A phenylalanine on a strand of the target, a DUF4873 domain-containing protein from Nocardiopsaceae, lay against a cluster of side chains from the starting nanobody. All structures here were generated by a model, and the effects on binding were predicted from them, not measured.

Target sequence: MSGFDDDEEEYRGEVALTPLGADGEPVAEPVAARCHVAGHFSPLTGDYRWSGRLSASPGVTAAYEDGVRTVLIRTPGGDEGVATLAGPDLWGGHPVSGVGTPPYPVPRIDLGDLLD

Starting nanobody: EVQLVESGGGLVQPGGSLRLSCAASGFTGNSLFEYWVRQAPGKGLEWVATILSGNGYTYYVDSVKGRFTISRDNAKKSLYLQMNSLRAEDTAVYYCARKTFTYDYDTDEPVIRDYRGQGTLVTVSS

Computed backbone of the complex, before any changes:
Amino acid sequence: MSGFDDDEEEYRGEVALTPLGADGEPVAEPVAARCHVAGHFSPLTGDYRWSGRLSASPGVTAAYEDGVRTVLIRTPGGDEGVATLAGPDLWGGHPVSGVGTPPYPVPRIDLGDLLD
Amino acid sequence: EVQLVESGGGLVQPGGSLRLSCAASGFTGNSLFEYWVRQAPGKGLEWVATILSGNGYTYYVDSVKGRFTISRDNAKKSLYLQMNSLRAEDTAVYYCARKTFTYDYDTDEPVIRDYRGQGTLVTVSS
């Protein structure tokens, strides 16, 4: 029974990663990858934080080795998020993290806020 | 030059309403999100509301939920805070703020910058 679970604010699936430059502008063509990211809003800092991992991908690792440290992650639904790209882990995947808009839908209205 | 300019503050009776505006100019990088903070006399800054730049989702501190609404007009490059059912405890200087992202390849570090305007005073008093 899933009635006690909070909504999971997450995405698992295919993404397009656009390498970004120092000013956040695209610097190369998108690279396909598989992604699992999740996040939450932090009332302490007043921001949305999200993180996760890209599965091993030669294209992503090649970009990292070329000096790419930030990417725009786009999901099939059209949501986008800017993330910091970390180096490969023991399994060849790449951790990612972001602050602000995640690359997946986030609930806009809590039903509890609407009810008395 | 980067600027955030707040307006719309003033004196209002308890139960009244005000709409704060924030005009943004001079920003060139990606905006991550926009928000309002406030500082009551003699106290520290308190986060009030956030709107995410990419998807428009909003968040509020519990004390203002159901009374305040944050919104953005991209065409006017403006952020708003509609404040209804105002209470004495809402008295504060209200600041609009923005976080942006850049990456510094000389230091190999992400740089998140916070910008905050000069503030607009809201006084809720009978």
């Amino acid at each position: 029974m899933s009635g006690f679970d909070d909504d999971e604010e997450e995405y698992r699936g295919e993404v397009a990663l656009t390498p970004l430059g120092a000013d956040g502008e695209p610097v190369a063509e998108p690279v396909a990858a598989r992604c699992h990211v999740a996040g939450h809003f932090s009332p302490l800092t007043g921001d949305y934080r999200w993180s996760g991992r890209l599965s091993a991908s030669p294209g992503v690792t090649a970009a990292y080795e070329d000096g790419v440290r930030t990417v725009l992650i786009r999901t099939p639904g059209g949501d986008e998020g800017v993330a910091t790209l970390a180096g490969p882990d023991l399994w060849g995947g790449h951790p990612v993290s972001g602050v602000g808009t995640p690359p997946y839908p986030v609930p806009r209205i809590d039903l509890g806020d609407l009810l008395d | 030059e980067v600027q955030l300019v707040e307006s719309g503050g003033g004196l209002v009776q308890p139960g009244g309403s005000l709409r704060l505006s924030c005009a943004a100019s001079g920003f060139t990088g990606n905006s991550l999100f926009e928000y309002w903070v406030r500082q009551a006399p003699g106290k520290g800054l308190e986060w009030v509301a956030t709107i995410l730049s990419g998807n428009g989702y909003t968040y509020y501190v519990d004390s203002v939920k159901g009374r305040f609404t944050i919104s953005r007009d991209n065409a006017k490059k403006s952020l708003y805070l509609q404040m209804n059912s105002l209470r004495a405890e809402d008295t504060a200087v209200y600041y609009c703020a923005r976080k942006t992202f850049t990456y510094d390849y000389d230091t190999d570090e992400p740089v998140i910058r916070d910008y905050r305007g000069q503030g607009t005073l809201v006084t809720v008093s009978s």

Numbering is sequential along each chain and follows no antibody scheme. That phenylalanine, F41, met the binder's W47, T50 and Y59. Target V99 supported binder L32, F33 and I112, while CDR2 followed the target loop around T101 and CDR3 reached target A22, R69, T70 and V82.

## Position 54, valine

Should G to V at position 54 be made, recognition of the target was predicted to deteriorate. This CDR2 glycine had hydrogen-bonded through its backbone to target T101. The variant could not be placed reliably, so it is only an inference that a β-branched side chain strained the loop. The starting design remained the running best.

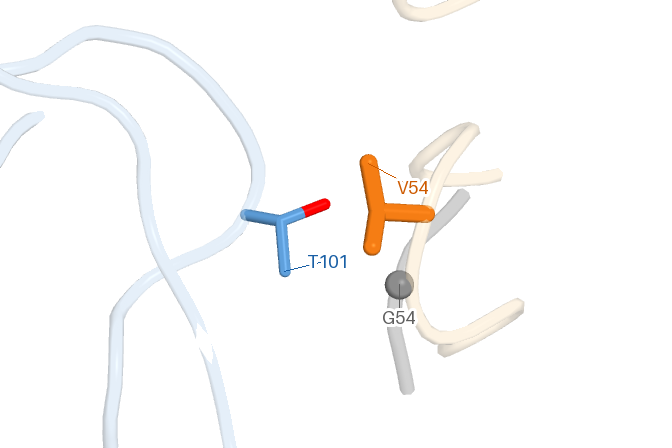
G to V at position 54 beside target T101, with the old side chain gray, the new one orange and target residues blue. Dashes in these pictures mark polar contacts in a single prediction; only those that persist from model to model count as bonds in the text.

## Positions 101 and 102

The predicted effect of F to T at position 101 with T to E at position 102 was detrimental. Binder F101 had rested on target T70 and V82, while T102 grazed A22 and D23. No dependable pose emerged. Lost hydrophobic surface or a carboxylate near target D23 could have been responsible, and the pair was dropped.

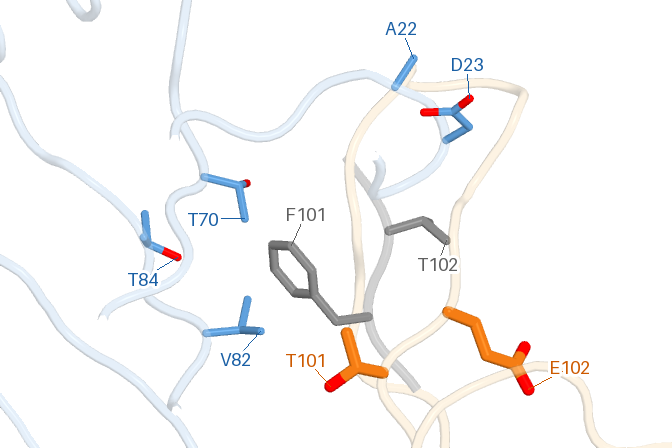
F to T at position 101 and T to E at position 102, with target A22, D23, T70, V82 and T84.

## Position 33, lysine

The binder with F to K at position 33 was expected to bind less avidly than the running best. The CDR1 ring had lain against target D47 and V99. Lysine might seem a natural partner for that aspartate, but the model found no convincing arrangement, and phenylalanine stayed.

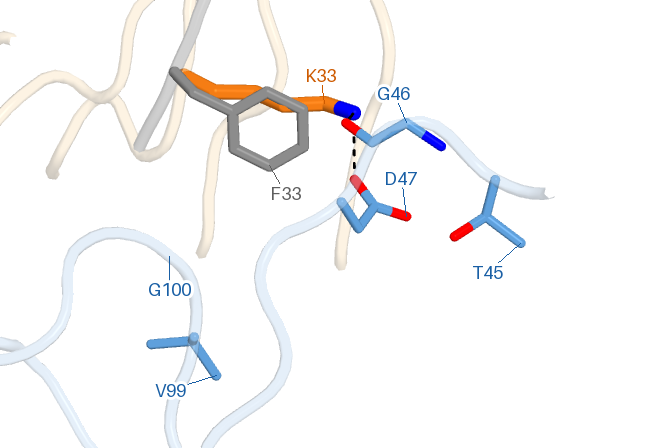
F to K at position 33, near target D47 and V99.

## Position 101, leucine

With F to L at position 101, predicted recognition improved greatly, and this variant became the running best. Where the ring had pressed on target T70 and V82, leucine only brushed them and T84. Meanwhile binder Y103 gained packing against target A22, and P110 against R69. The smaller hydrophobe may have let the rest of CDR3 settle closer.

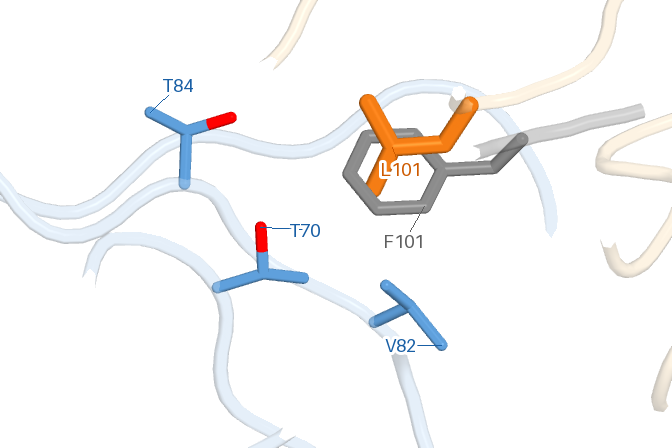
F to L at position 101, with target T70, V82 and T84.

## Position 33, arginine

The computed effect of F to R at position 33 was strongly detrimental, and the mutation was discarded. The ring that had covered target D47 and V99 was gone, and no trustworthy pose was found. Taken with lysine, this suggested that a long cationic side chain fitted poorly here, despite the nearby acid.

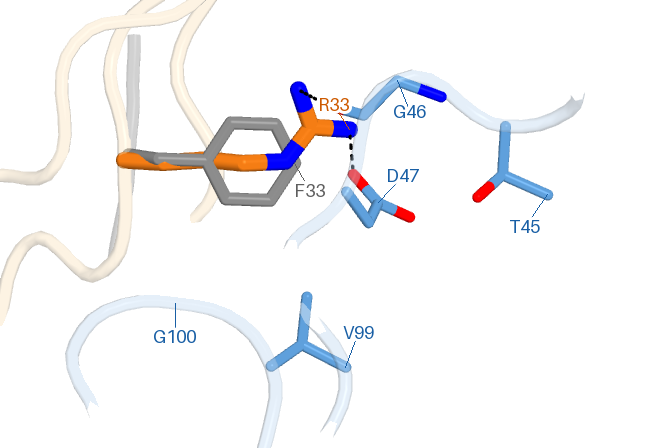
F to R at position 33, near target D47 and V99.

## Position 30, isoleucine

The binder with N to I at position 30 was predicted to bind more avidly than the running best, and replaced it. The CDR1 asparagine had only skimmed target G24, whereas isoleucine packed against both G24 and V82. This added nonpolar contact presumably outweighed the loss of a hydrogen bond from binder Y57 to the backbone of target V106.

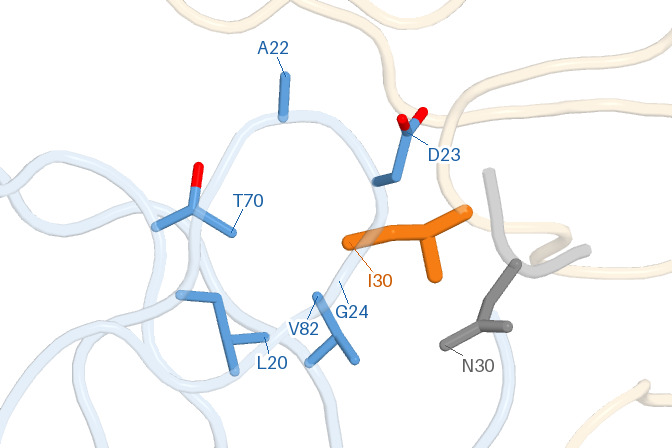
N to I at position 30, with target residues including G24 and V82.

## Positions 55 and 59

Should N to G at position 55 and Y to W at position 59 be made together, recognition was expected to continue essentially unaltered. Glycine gave up the asparagine's packing and backbone hydrogen bond with target T101, and binder G54 lost its bond there too. Tryptophan kept target F41 and added Y48, while binder Y57 regained its bond to V106. Gains and losses may have cancelled, and neither mutation was kept.

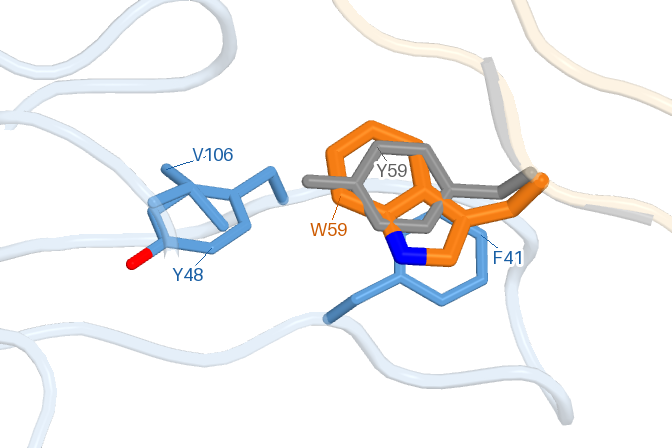
Y to W at position 59, with target F41, Y48 and V106.

## Position 108, glycine

The modelled effect of D to G at position 108 was neutral. This CDR3 aspartate had made only glancing contact with target R69, and glycine made none that lasted. Binder Y57 again bonded to the backbone of target V106, without evident net benefit, so the running best stood.

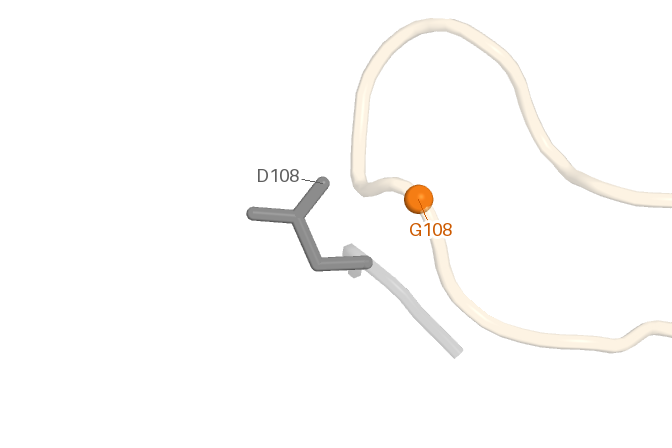
D to G at position 108, with no target residue near enough to draw.

## Positions 52 and 59

The binder with L to Y at position 52 and Y to I at position 59 was expected to bind far less avidly than the running best. Position 52 still met target Y48 and G100, and position 59 still met F41. Binder T50 lost its packing on F41, while W47 picked up target T45. A poorer fit around F41 is plausible, but these modest shifts hardly explained so large a drop. Both mutations were left behind.

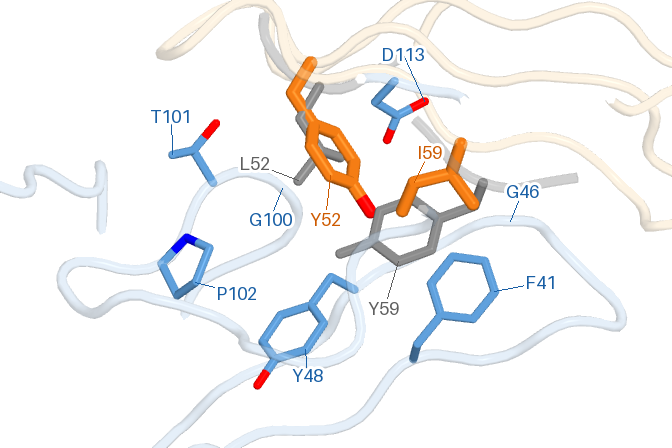
L to Y at position 52 and Y to I at position 59, with target residues including F41, Y48 and G100.

## Position 109, arginine

With E to R at position 109, predicted recognition continued much as before. The CDR3 glutamate had scarcely reached target R69, and arginine found no stable partner. The position was probably too peripheral for charge reversal to matter, and glutamate was retained.

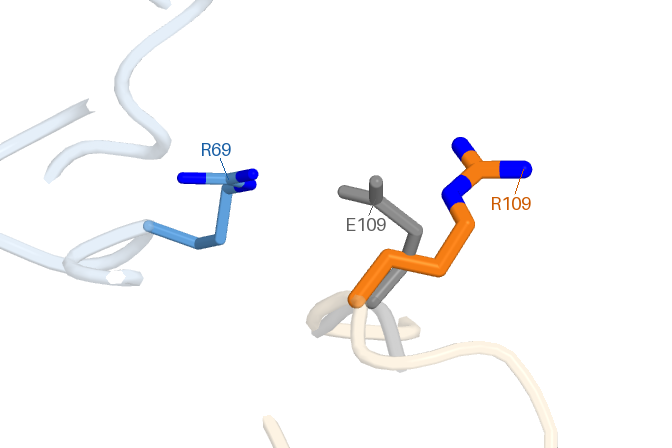
E to R at position 109, with target R69.

## Position 54, glutamine

The computed effect of G to Q at position 54 was neutral. Glutamine preserved the backbone hydrogen bond to target T101 and added packing and a side-chain bond to it. The cost of ordering and desolvating a flexible polar group may have offset those gains. Glycine stayed in the running best.

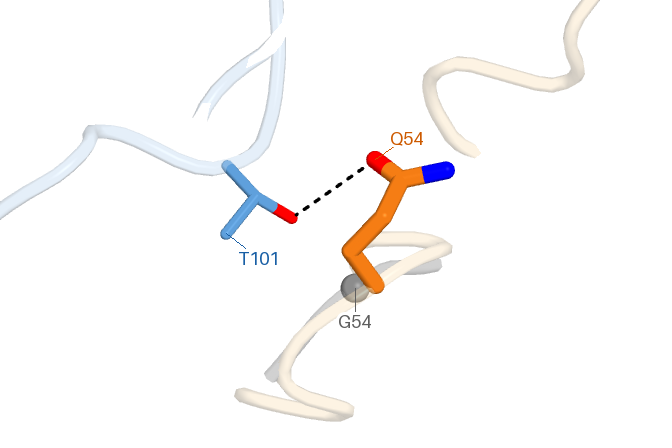
G to Q at position 54, with target T101.

## Position 55, aspartate

The binder with N to D at position 55 was predicted to bind much less avidly than the running best, and was set aside. Aspartate still lay against target T101, but lost the backbone hydrogen bond and brought a negative charge close to target D79. Binder Y57 recovered its bond to V106. Repulsion seemed the likeliest cause, since the earlier variant with glycine here also lost the T101 bond without a net penalty, albeit alongside another mutation.

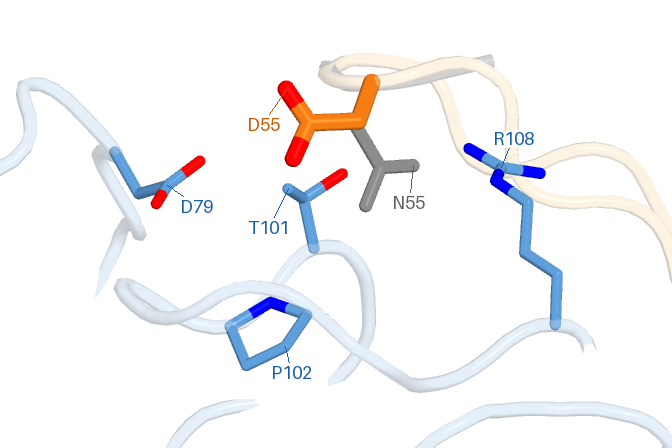
N to D at position 55, with target D79, T101, P102 and R108.

## Positions 33 and 102

Should F to S at position 33 and T to G at position 102 be made together, recognition was predicted to improve, and both entered the running best. Serine gave up the ring's contacts with target D47 and V99, and position 102 had no persistent contact before or after. However, binder K99 in CDR3 now packed against D47 and formed a salt bridge with it. Removing the ring may have made room for that lysine, or glycine may have relaxed the loop; neither mutation was tested alone.

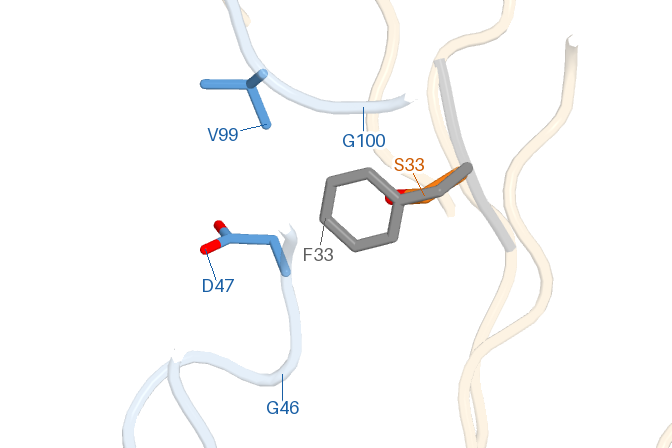
F to S at position 33, with target G46, D47, V99 and G100.

## Position 54, glutamate

The predicted effect of G to E at position 54 was neutral, and it was not carried forward. Glutamate kept the backbone bond to target T101 and packed against it, but approached the like charge of target E80, perhaps cancelling any gain. As with glutamine, a side chain without β-branching was tolerated, although valine had been tested in an earlier background.

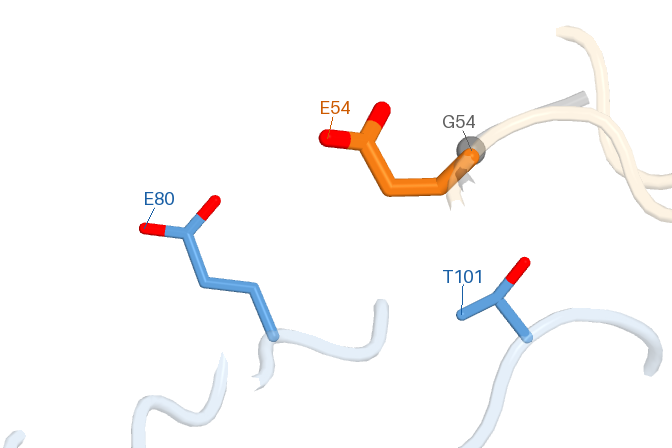
G to E at position 54, with target E80 and T101.

## Position 32, valine

The binder with L to V at position 32 was expected to bind less avidly than the running best, so leucine stayed. Both CDR1 side chains contacted target V99, but CDR3 contacts shifted. Binder L101 gained target V82 and A83, Y105 bonded to the backbone of target G67, and P110 lost target R69. The shorter valine may have covered V99 less well, though the contacts alone did not explain the decline.

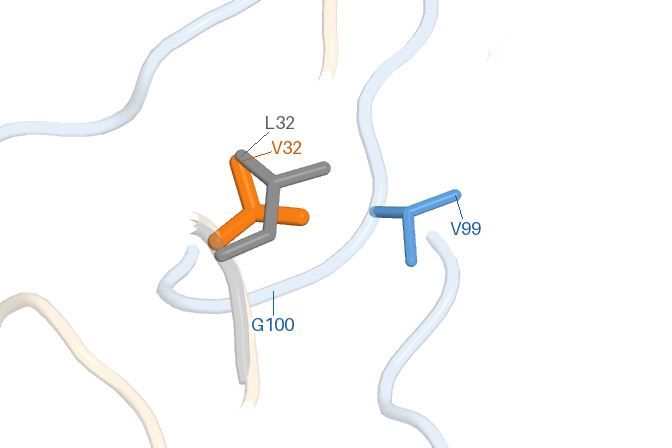
L to V at position 32, with target V99 and G100.

## The resulting design

The best design overall combined F to L at position 101, N to I at position 30, F to S at position 33 and T to G at position 102. Its interface was modelled with confidence, and its predicted binding was far better than that of the start.

Final sequence: EVQLVESGGGLVQPGGSLRLSCAASGFTGISLSEYWVRQAPGKGLEWVATILSGNGYTYYVDSVKGRFTISRDNAKKSLYLQMNSLRAEDTAVYYCARKTLGYDYDTDEPVIRDYRGQGTLVTVSS

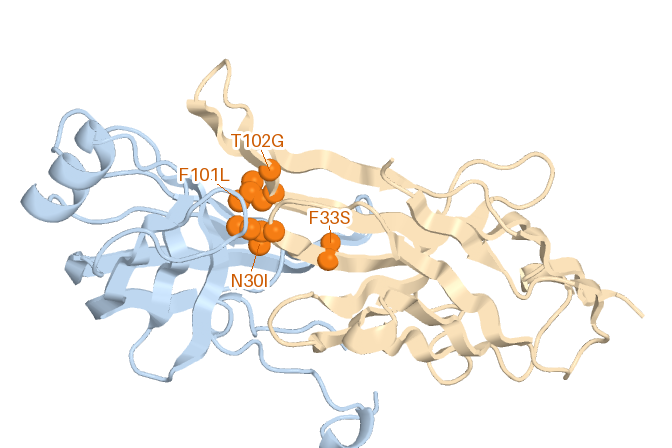
The final complex, with the target pale blue, the binder pale orange and side chains that differ from the start as orange spheres.

The predictions favored a largely hydrophobic interface, with binder W47, T50 and Y59 around target F41, L52 on target Y48, and L32 and I112 on target V99. Size mattered: leucine was preferred to phenylalanine at binder position 101 and to valine at 32, while isoleucine at 30 reached target V82. Binder Y103 and P110 lay against target R69. Polar anchors included backbone bonds from binder G54 and N55 to target T101, and the salt bridge from binder K99 to target D47, which appeared with small residues at 33 and 102.

The predictions disfavored lysine or arginine at binder position 33, valine at 54 and aspartate at 55, as well as tyrosine at 52 paired with isoleucine at 59, and threonine at 101 paired with glutamate at 102. They were indifferent to the peripheral mutations at 108 and 109.